Substitutions in a 67-residue minibinder against a bacterial cyclic GMP-AMP synthase

The target was cyclic GMP-AMP synthase from Sphingomonadales, an enzyme named for the cyclic dinucleotide it makes; the sequence used may be one domain of it. The structures and outcomes below are all computed, not measured, and experiments could give different binding effects from those the models predict.

Target sequence: MIHGDILRQFYDDLLGDVARKIQISRTAYEEAVRHFNVVSAFIHEETSGLSHLDPVIYPQGSFRMASTISAYDDREDYDIDLLLELDINRFAAPEAVLETIASALRKAQGRLKFKSLEVKKRCVTLWYENMHLDITPAVLIPGRQARVIGIFDTHPDRPDHALANPEGFAIWFDDMVRPGVVMDSIKVRASTVPVPQQKPAELKTTRLLTVQLLKRFRDIRCDARDYDRMPSVLLSKIAAEAPPGRGLLANLRSAAQYMAPIVGRPLHVENPACREDLLSDRWPKKAVSQRMLAEDLNHLVTKLDDLLAEGTQLEKKQIIRDLFGENAAAEGYRLAAERAAAKSREGAFGIAAGGGAAGAGTSAKSTVAPKHRFYGDPE

Starting binder sequence: MSEKEKLSDFLKKLRKEIDELMKQYREAIEKHKNSGDKEGRKKIKEFGEDVAELIAIYRIFKQKLDD

A model of the two together, with the target as the first chain:
Amino acid sequence: MIHGDILRQFYDDLLGDVARKIQISRTAYEEAVRHFNVVSAFIHEETSGLSHLDPVIYPQGSFRMASTISAYDDREDYDIDLLLELDINRFAAPEAVLETIASALRKAQGRLKFKSLEVKKRCVTLWYENMHLDITPAVLIPGRQARVIGIFDTHPDRPDHALANPEGFAIWFDDMVRPGVVMDSIKVRASTVPVPQQKPAELKTTRLLTVQLLKRFRDIRCDARDYDRMPSVLLSKIAAEAPPGRGLLANLRSAAQYMAPIVGRPLHVENPACREDLLSDRWPKKAVSQRMLAEDLNHLVTKLDDLLAEGTQLEKKQIIRDLFGENAAAEGYRLAAERAAAKSREGAFGIAAGGGAAGAGTSAKSTVAPKHRFYGDPE
Amino acid sequence: MSEKEKLSDFLKKLRKEIDELMKQYREAIEKHKNSGDKEGRKKIKEFGEDVAELIAIYRIFKQKLDD
Repeated sequence: MIHGDILRQFYDDLLGDVARKIQISRTAYEEAVRHFNVVSAFIHEETSGLSHLDPVIYPQGSFRMASTISAYDDREDYDIDLLLELDINRFAAPEAVLETIASALRKAQGRLKFKSLEVKKRCVTLWYENMHLDITPAVLIPGRQARVIGIFDTHPDRPDHALANPEGFAIWFDDMVRPGVVMDSIKVRASTVPVPQQKPAELKTTRLLTVQLLKRFRDIRCDARDYDRMPSVLLSKIAAEAPPGRGLLANLRSAAQYMAPIVGRPLHVENPACREDLLSDRWPKKAVSQRMLAEDLNHLVTKLDDLLAEGTQLEKKQIIRDLFGENAAAEGYRLAAERAAAKSREGAFGIAAGGGAAGAGTSAKSTVAPKHRFYGDPE
Repeated sequence: MSEKEKLSDFLKKLRKEIDELMKQYREAIEKHKNSGDKEGRKKIKEFGEDVAELIAIYRIFKQKLDD
């Protein structure tokens, strides 16, 4: 095995572990599913006042696409996006539709256990301790490809009744990043709709993990440099079309290199499942955000190249911390050390707990390395 | 340079980096024994973690050279 291949494999493994730390925890994901199920069950009950509208509720966005990530700064607030299809007039007044849903959910606050309810421009948001559920009302548009919907929008600068197809986008995205993974949760008419299980990072494709890493990088950079955060659906669409790379490092580099010139130009990005659904219609608000994001994506390419270039390993650890956050980087390096230690135990009866400095009267952990043990020989 | 020579050179440089980091770690321990403050304890912990991580990297690459 050549030196360059060994170095690339090390960073492929490290970035995979970083991506695992970034994704929504199993506990938080299961909590989101519980909230979704309770809300869905209530909406289908006669007492909700919504059951006669033949409601169909299902995930969209990162929750549907299994790409939900945690906050980089230890703050827990996950975005759980849901669609609520109702049998109502396609051209009903958006404010009235949103208030109908808000009024129904407000009556059930004690049962649903949300802390507060907020009516936004296109959705009703239920706020919980560590997450929020955005419930977007919609109408299924007959005679179109499944699931073209009409949405209800109160923004003064947007059409009241735009067309969208979030499920069609998710199917397209799955085909691009997770070949052979098909989620059939939309066609269920029961009181609960199955939510796709979140796969462990080890089972996710390189391209899906790349999207997760790009979303984390975006979050860090746009907050640090105070420019408009690119919507995840737009980022996901552009990244999914990037040329593939061999391994996670190369794939991430290829995606960043592909995206940089695209996001720095005027954008017209359609949902491939619904041409009327412009994924670029809400970004940017400030034109400078396009230039700044393009600069940051080029910075990412440069820093990924620096991982394979001359430099100290501490400098490269700092690159990972700067790109993806301190907690994710720390976990990645911790797991690399654990794998190295496990391999040592498998391969030899070596003296892993060599004497020396560890017994110098500190209550420090056994991670203090004695000088002679450092180079692997138990002399 | 051949690929074996590149890997050997990488390990030599990494050894120097680890030796320097261990020196800094020992210096931080000595400085902290007189103050005992929270910032000093955090710095010592960070040095210890960095040393362990770099030793692990060294072992991974050393194993590949020996293969």

The site combined three parts of the target. The first was its N-terminal stretch, with M1 and I2 in a loop and H3, G4, I6, L7 and F10 in a helix. The second was a pair of helical segments, one carrying Q313, L314, K317 and R321 and the other Y333, R334, A336, A337, A340 and K343, with E310 and T312 in a nearby loop. The third was a loop bearing F374 and Y375. The surface was therefore mixed: greasy and aromatic patches, several positive charges and one acidic residue, E310.

The starting binder met this site with two helices. On helix 1, E3 hydrogen-bonded through its side chain to the backbone of target H3, K13 formed a salt bridge with target E310, and E17 hydrogen-bonded to the backbone of target Q313 and L314. On helix 2, D50 and E53 formed salt bridges with target K317, while I57, I60 and F61 lay against target F10. Each step below made one or two substitutions in the working design, the best version so far, and was compared with it.

1. Step 1 introduced G48S on helix 2. The variant was predicted to bind about as tightly as the working design, which stayed as it was. Neither G48 nor S48 had a lasting contact with the target. The pose shifted a little and binder I57 gained a contact with target Q313, but this brought no predicted benefit. A small polar side chain facing away from the target probably has little to offer or to disturb.

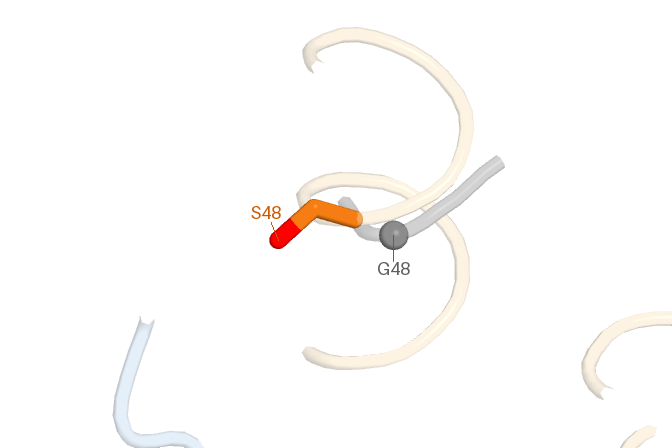
Close-up of G48S, with the old side chain gray and the new one orange; no target residue, which would be blue, is close enough to be drawn. In every panel, a dashed line is a polar contact in that particular model; a bond that most other predictions lack is treated as absent in the text.

2. Step 2 introduced E3V near the start of helix 1. It was predicted to bind far more weakly, and E3 was kept. In the working design, E3 touched target I2 and hydrogen-bonded to the backbone of target H3. With V3 the model no longer settled on a reliable complex, so there were no new contacts to interpret. Valine's side chain cannot hydrogen-bond, and losing that link is a likely part of the cause.

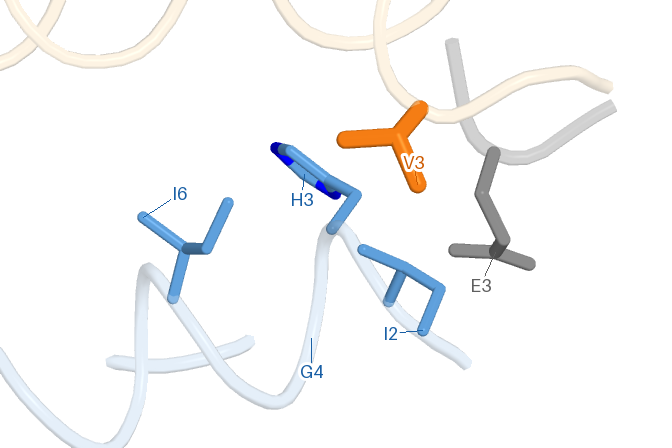
Close-up of E3V, with target residues I2, H3, G4 and I6.

3. Step 3 combined I55W + A56Y, neighbors on helix 2. The pair strongly underperformed in silico and was not carried forward. I55 had rested against target F374, a contact that W55 lost. Y56 kept the contact A56 had made with target A337 and added one with target A369, while the pose shifted. Two much larger side chains side by side may have been too bulky for this part of the interface, though the pair does not show which one mattered more.

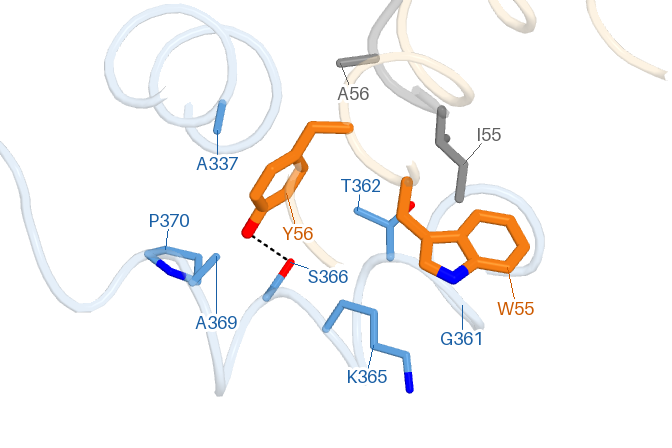
Close-up of I55W and A56Y, with target residues A337, G361, T362, K365, S366, A369 and P370.

4. Step 4 combined R15K + A56P, one substitution on each helix. The variant was expected to have greatly reduced affinity, so the working design did not change. R15 had contacted target Y375 and hydrogen-bonded to it; K15 had only a marginal contact with target D377. P56 still touched target A337, and binder E53 gained a contact with target K317. Proline tends to disrupt a helix, which could account for much of the loss, but this pair alone could not separate it from the change at position 15.

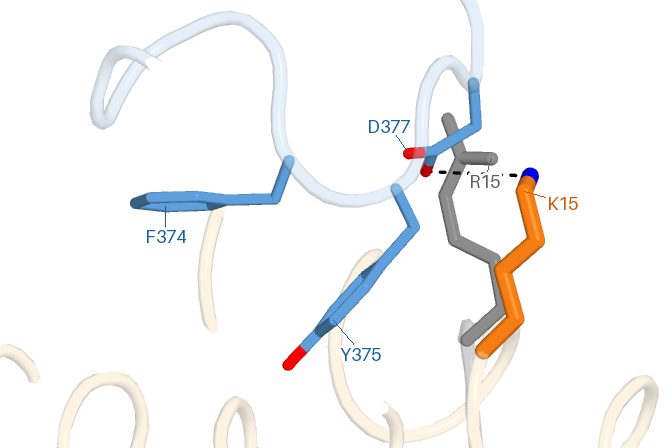
Close-up of R15K, with target residues F374, Y375 and D377.

5. Step 5 introduced F10W on helix 1. Predicted binding was essentially level with the working design, which was retained. W10 kept both contacts of binder F10, with target H3 and Q313, although the pose shifted and binder K6 lost its contact with target H3. One large aromatic side chain replaced another, which probably explains why so little changed.

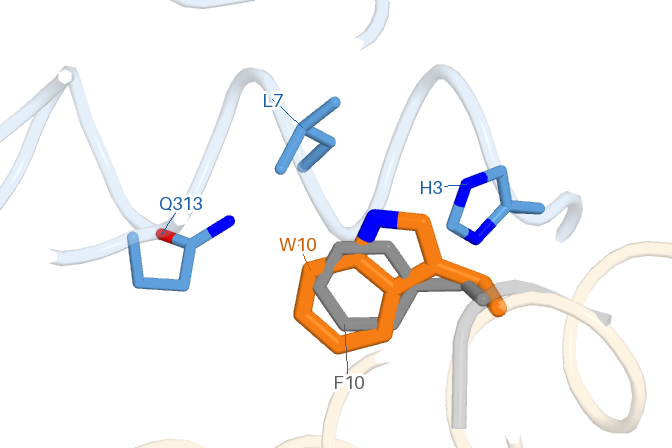
Close-up of F10W, with target residues H3, L7 and Q313.

6. Step 6 introduced L54F on helix 2. It was predicted to bind more tightly, and F54 became part of the working design. L54 had touched target Q313 and L314; F54 kept both and also reached target K317. The gain came despite a shifted pose in which binder F10 lost target Q313, and binder L21 and D50 lost target L314. A larger aromatic side chain covering more of this helix is a plausible reason.

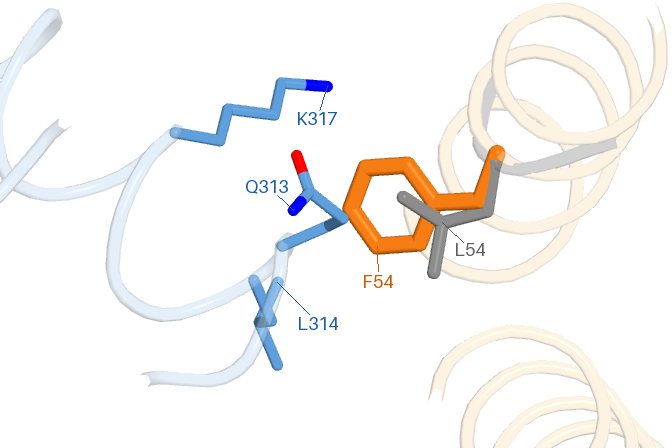
Close-up of L54F, with target residues Q313, L314 and K317.

7. Step 7 introduced F61L, also on helix 2. The substitution was predicted to impair binding severely, and F61 stayed. F61 had sat against target I6, L7 and F10. L61 was left with weak contacts to I6 and L7 and none to F10. Elsewhere, binder F10 lost target H3 and binder I60 lost target F10, while binder E3 gained a contact with target H3. Leucine is smaller and not aromatic, so it probably fills this greasy patch poorly.

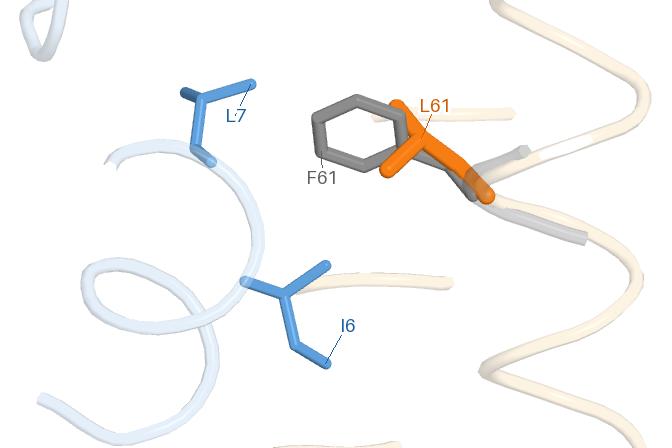
Close-up of F61L, with the old binder laid onto the new pose and target residues I6 and L7.

8. Step 8 combined L14F + L21I, both on helix 1. No clear change in affinity was predicted, and neither substitution was adopted. F14 held the same contact with target Q313 as L14 had, and position 21 had no lasting target contact before or after. Small gains, including binder F10 with target Q313 and binder E53 with target A337, came alongside the loss of binder I60 from target F10. Exchanging greasy side chains at these two places seems to matter little.

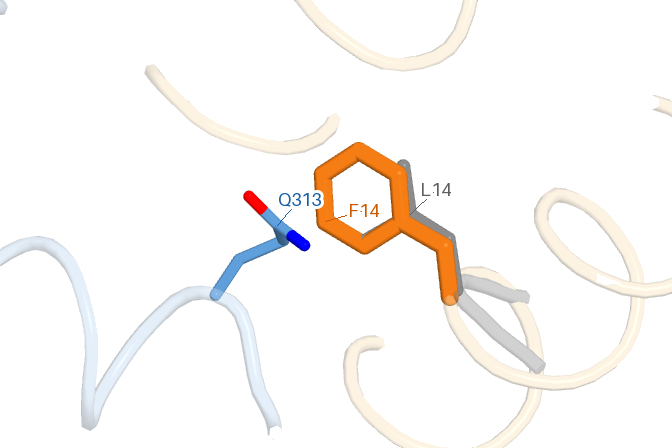
Close-up of L14F, with target residue Q313.

9. Step 9 combined K6T + K13Y on helix 1. The pair was expected to hurt binding badly, and both lysines were kept. K6 had lain against target H3, where T6 made only a slight contact. K13 had formed a salt bridge with target E310, and Y13 found no stable partner. Binder F10 also lost target H3, although binder E3 gained it. Tyrosine carries no positive charge to pair with E310, a probable contributor, but the share of each substitution is unknown.

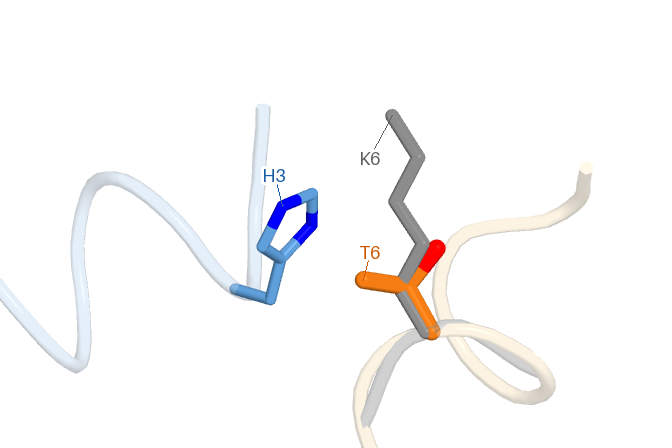
Close-up of K6T, with the old binder laid onto the new pose and target residue H3.

10. Step 10 combined K6L + E17D on helix 1. Predicted affinity dropped sharply, and the working design was left alone. L6 moved from target H3 to target I2. E17 had contacted target T312 and Q313 and hydrogen-bonded to the backbone of Q313 and L314; D17 kept T312 and only the Q313 hydrogen bond. Binder E3 also lost its hydrogen bond to the backbone of target H3. Aspartate has the same charge but a shorter side chain, which may explain the reduced reach, though K6L may share the blame.

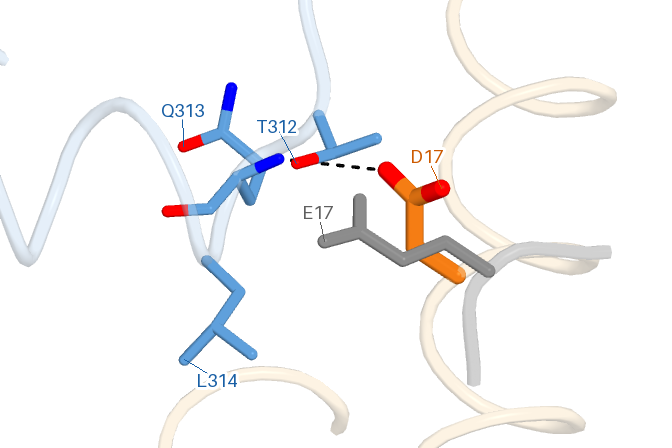
Close-up of E17D, with target residues T312, Q313 and L314.

11. Step 11 combined E53P + A56T on helix 2. The variant fell far behind the working design in silico and was dropped. P53 kept the contact with target Y333 but lost the salt bridge that E53 had made with target K317. T56 kept target A337 and added A340. Binder E3 lost its hydrogen bond to target H3, and binder I60 lost target F10. Losing a charge pair and placing a proline within a helix are both likely to be costly; what A56T did by itself cannot be told.

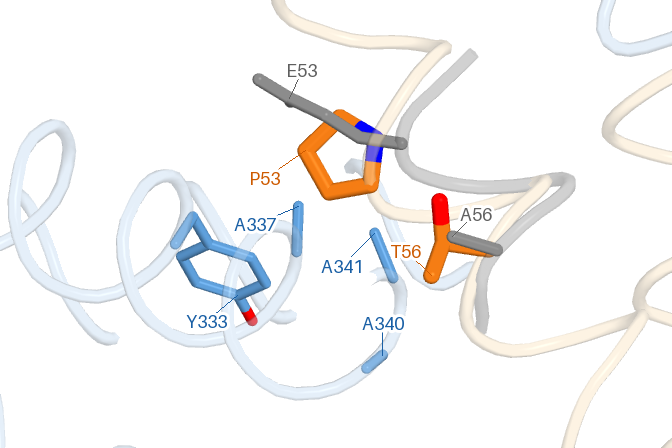
Close-up of E53P and A56T, with the old binder laid onto the new pose and target residues Y333, A337, A340 and A341.

12. Step 12 introduced I57L on helix 2. It was predicted to bind more weakly, so I57 remained. L57 kept the contact with target F10 and gained one with target Q313, yet binder I60 and F61 both lost target F10. Leucine is the same size as isoleucine but branches differently, and that change of shape may have disturbed its neighbors' fit around F10.

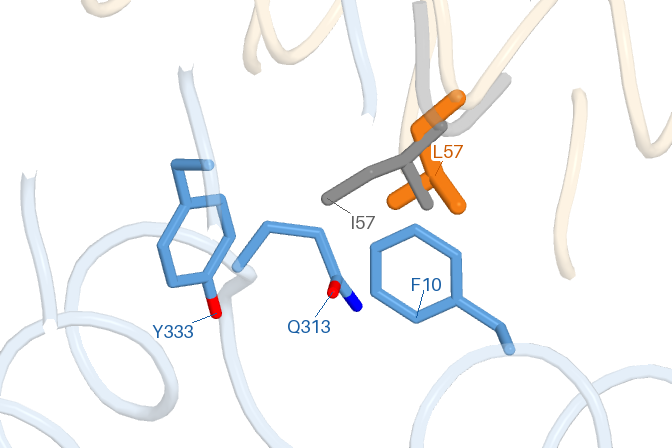
Close-up of I57L, with target residues F10, Q313 and Y333.

13. Step 13 combined L7H + R59Y, one substitution on each helix. Together they were predicted to improve binding, and both entered the working design. L7 had touched only target I6; H7 contacted target M1, H3 and I6 and hydrogen-bonded to H3. R59 had made no lasting contact, whereas Y59 rested against target F374. Binder K4 gained target M1 and F54 gained target Y333, while I60 lost target F10 and K64 came near the like charge of target K343. A polar ring beside H3 and an aromatic one beside F374 both suit their surroundings, but their separate effects were not tested.

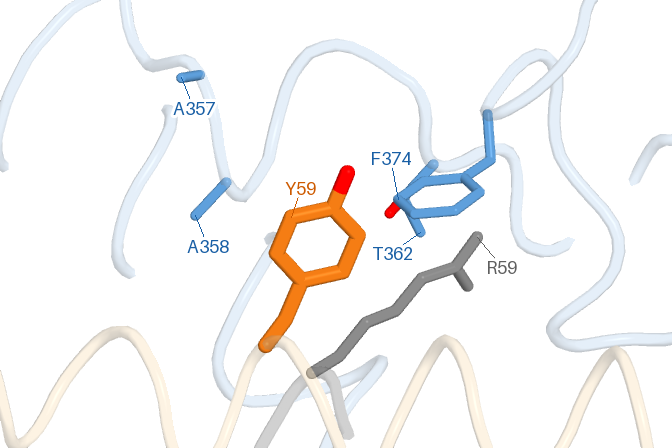
Close-up of R59Y, with target residues A357, A358, T362 and F374.

14. Step 14 combined E3F + K64E. The pair underperformed in silico, and E3 and K64 were retained. F3 touched target M1, I2, H3 and I6, more residues than E3 had, but lost the hydrogen bond to the backbone of H3. E64 kept target I6 and removed the like-charge approach to target K343, without forming a salt bridge there. Binder K4 lost target M1. The extra greasy contact apparently did not make up for the lost hydrogen bond, though the two substitutions were not separated.

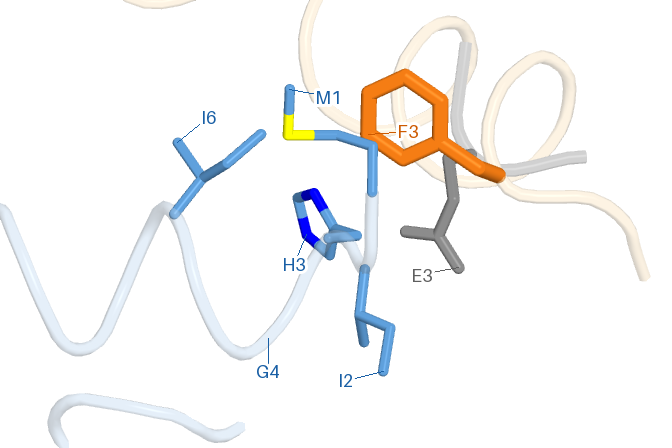
Close-up of E3F, with target residues M1, I2, H3, G4 and I6.

15. Step 15 introduced R15K on helix 1, this time alone. Predicted binding was about the same, and R15 was kept. By this stage R15 was resting against target F374, and K15 lost that contact without finding a stable replacement. The positive charge was preserved, which may be enough here. The result also suggests that A56P caused most of the loss in step 4, with the caution that the working design had since changed.

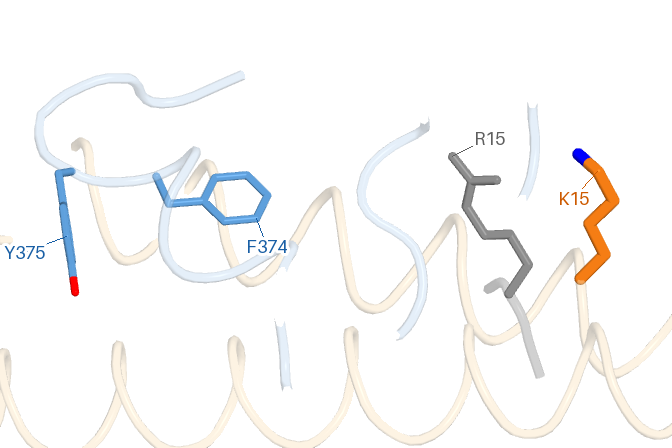
Close-up of R15K, with target residues F374 and Y375.

The best design overall was therefore the starting binder with L7H + L54F + R59Y, and it is predicted to bind more tightly than the start.

Final binder sequence: MSEKEKHSDFLKKLRKEIDELMKQYREAIEKHKNSGDKEGRKKIKEFGEDVAEFIAIYYIFKQKLDD

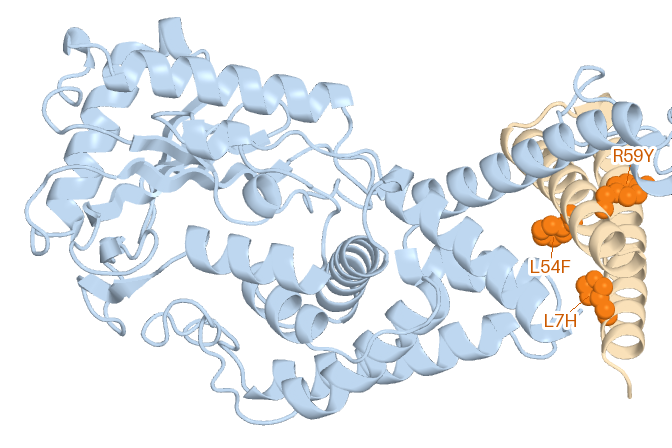
The whole final complex, with the target pale blue, the binder pale orange, and the side chains that differ from the start shown as orange spheres.

What this target wants from a binder

The predictions favor a greasy, well-fitted stripe on helix 2. Position 61 needs a large aromatic side chain against target I6, L7 and F10, since leucine alone was costly there. Position 57 favors isoleucine over leucine, and position 54 favors phenylalanine over leucine beside Q313, L314 and K317. Tyrosine at 59, near F374, and histidine at 7, near H3, are promising, but they are supported only as a pair.

Around this stripe, polar and charged side chains appear to hold the binder in place. Glutamate at 3 is the best supported, through its hydrogen bond to the backbone of H3: valine alone was very harmful, and phenylalanine was worse in a pair. The predictions also favor keeping lysine at 13 to face E310, glutamate at 17 to reach the backbone of Q313 and L314, and glutamate at 53 to face K317, although each of these was tested only alongside another substitution. Lysine at 6 fits the same pattern, with the same doubt.

Some positions look tolerant. Serine at 48, tryptophan at 10 and lysine at 15 changed little, as did the pair L14F + L21I. What to avoid is clearer: proline within helix 2, loss of the aromatic side chain at 61, and loss of the hydrogen bond from position 3. Alanine at 56 is best left alone, because tyrosine, proline and threonine there all came with large predicted losses, though always in pairs. More contacts did not guarantee a better prediction, as I57L and E3F + K64E both showed.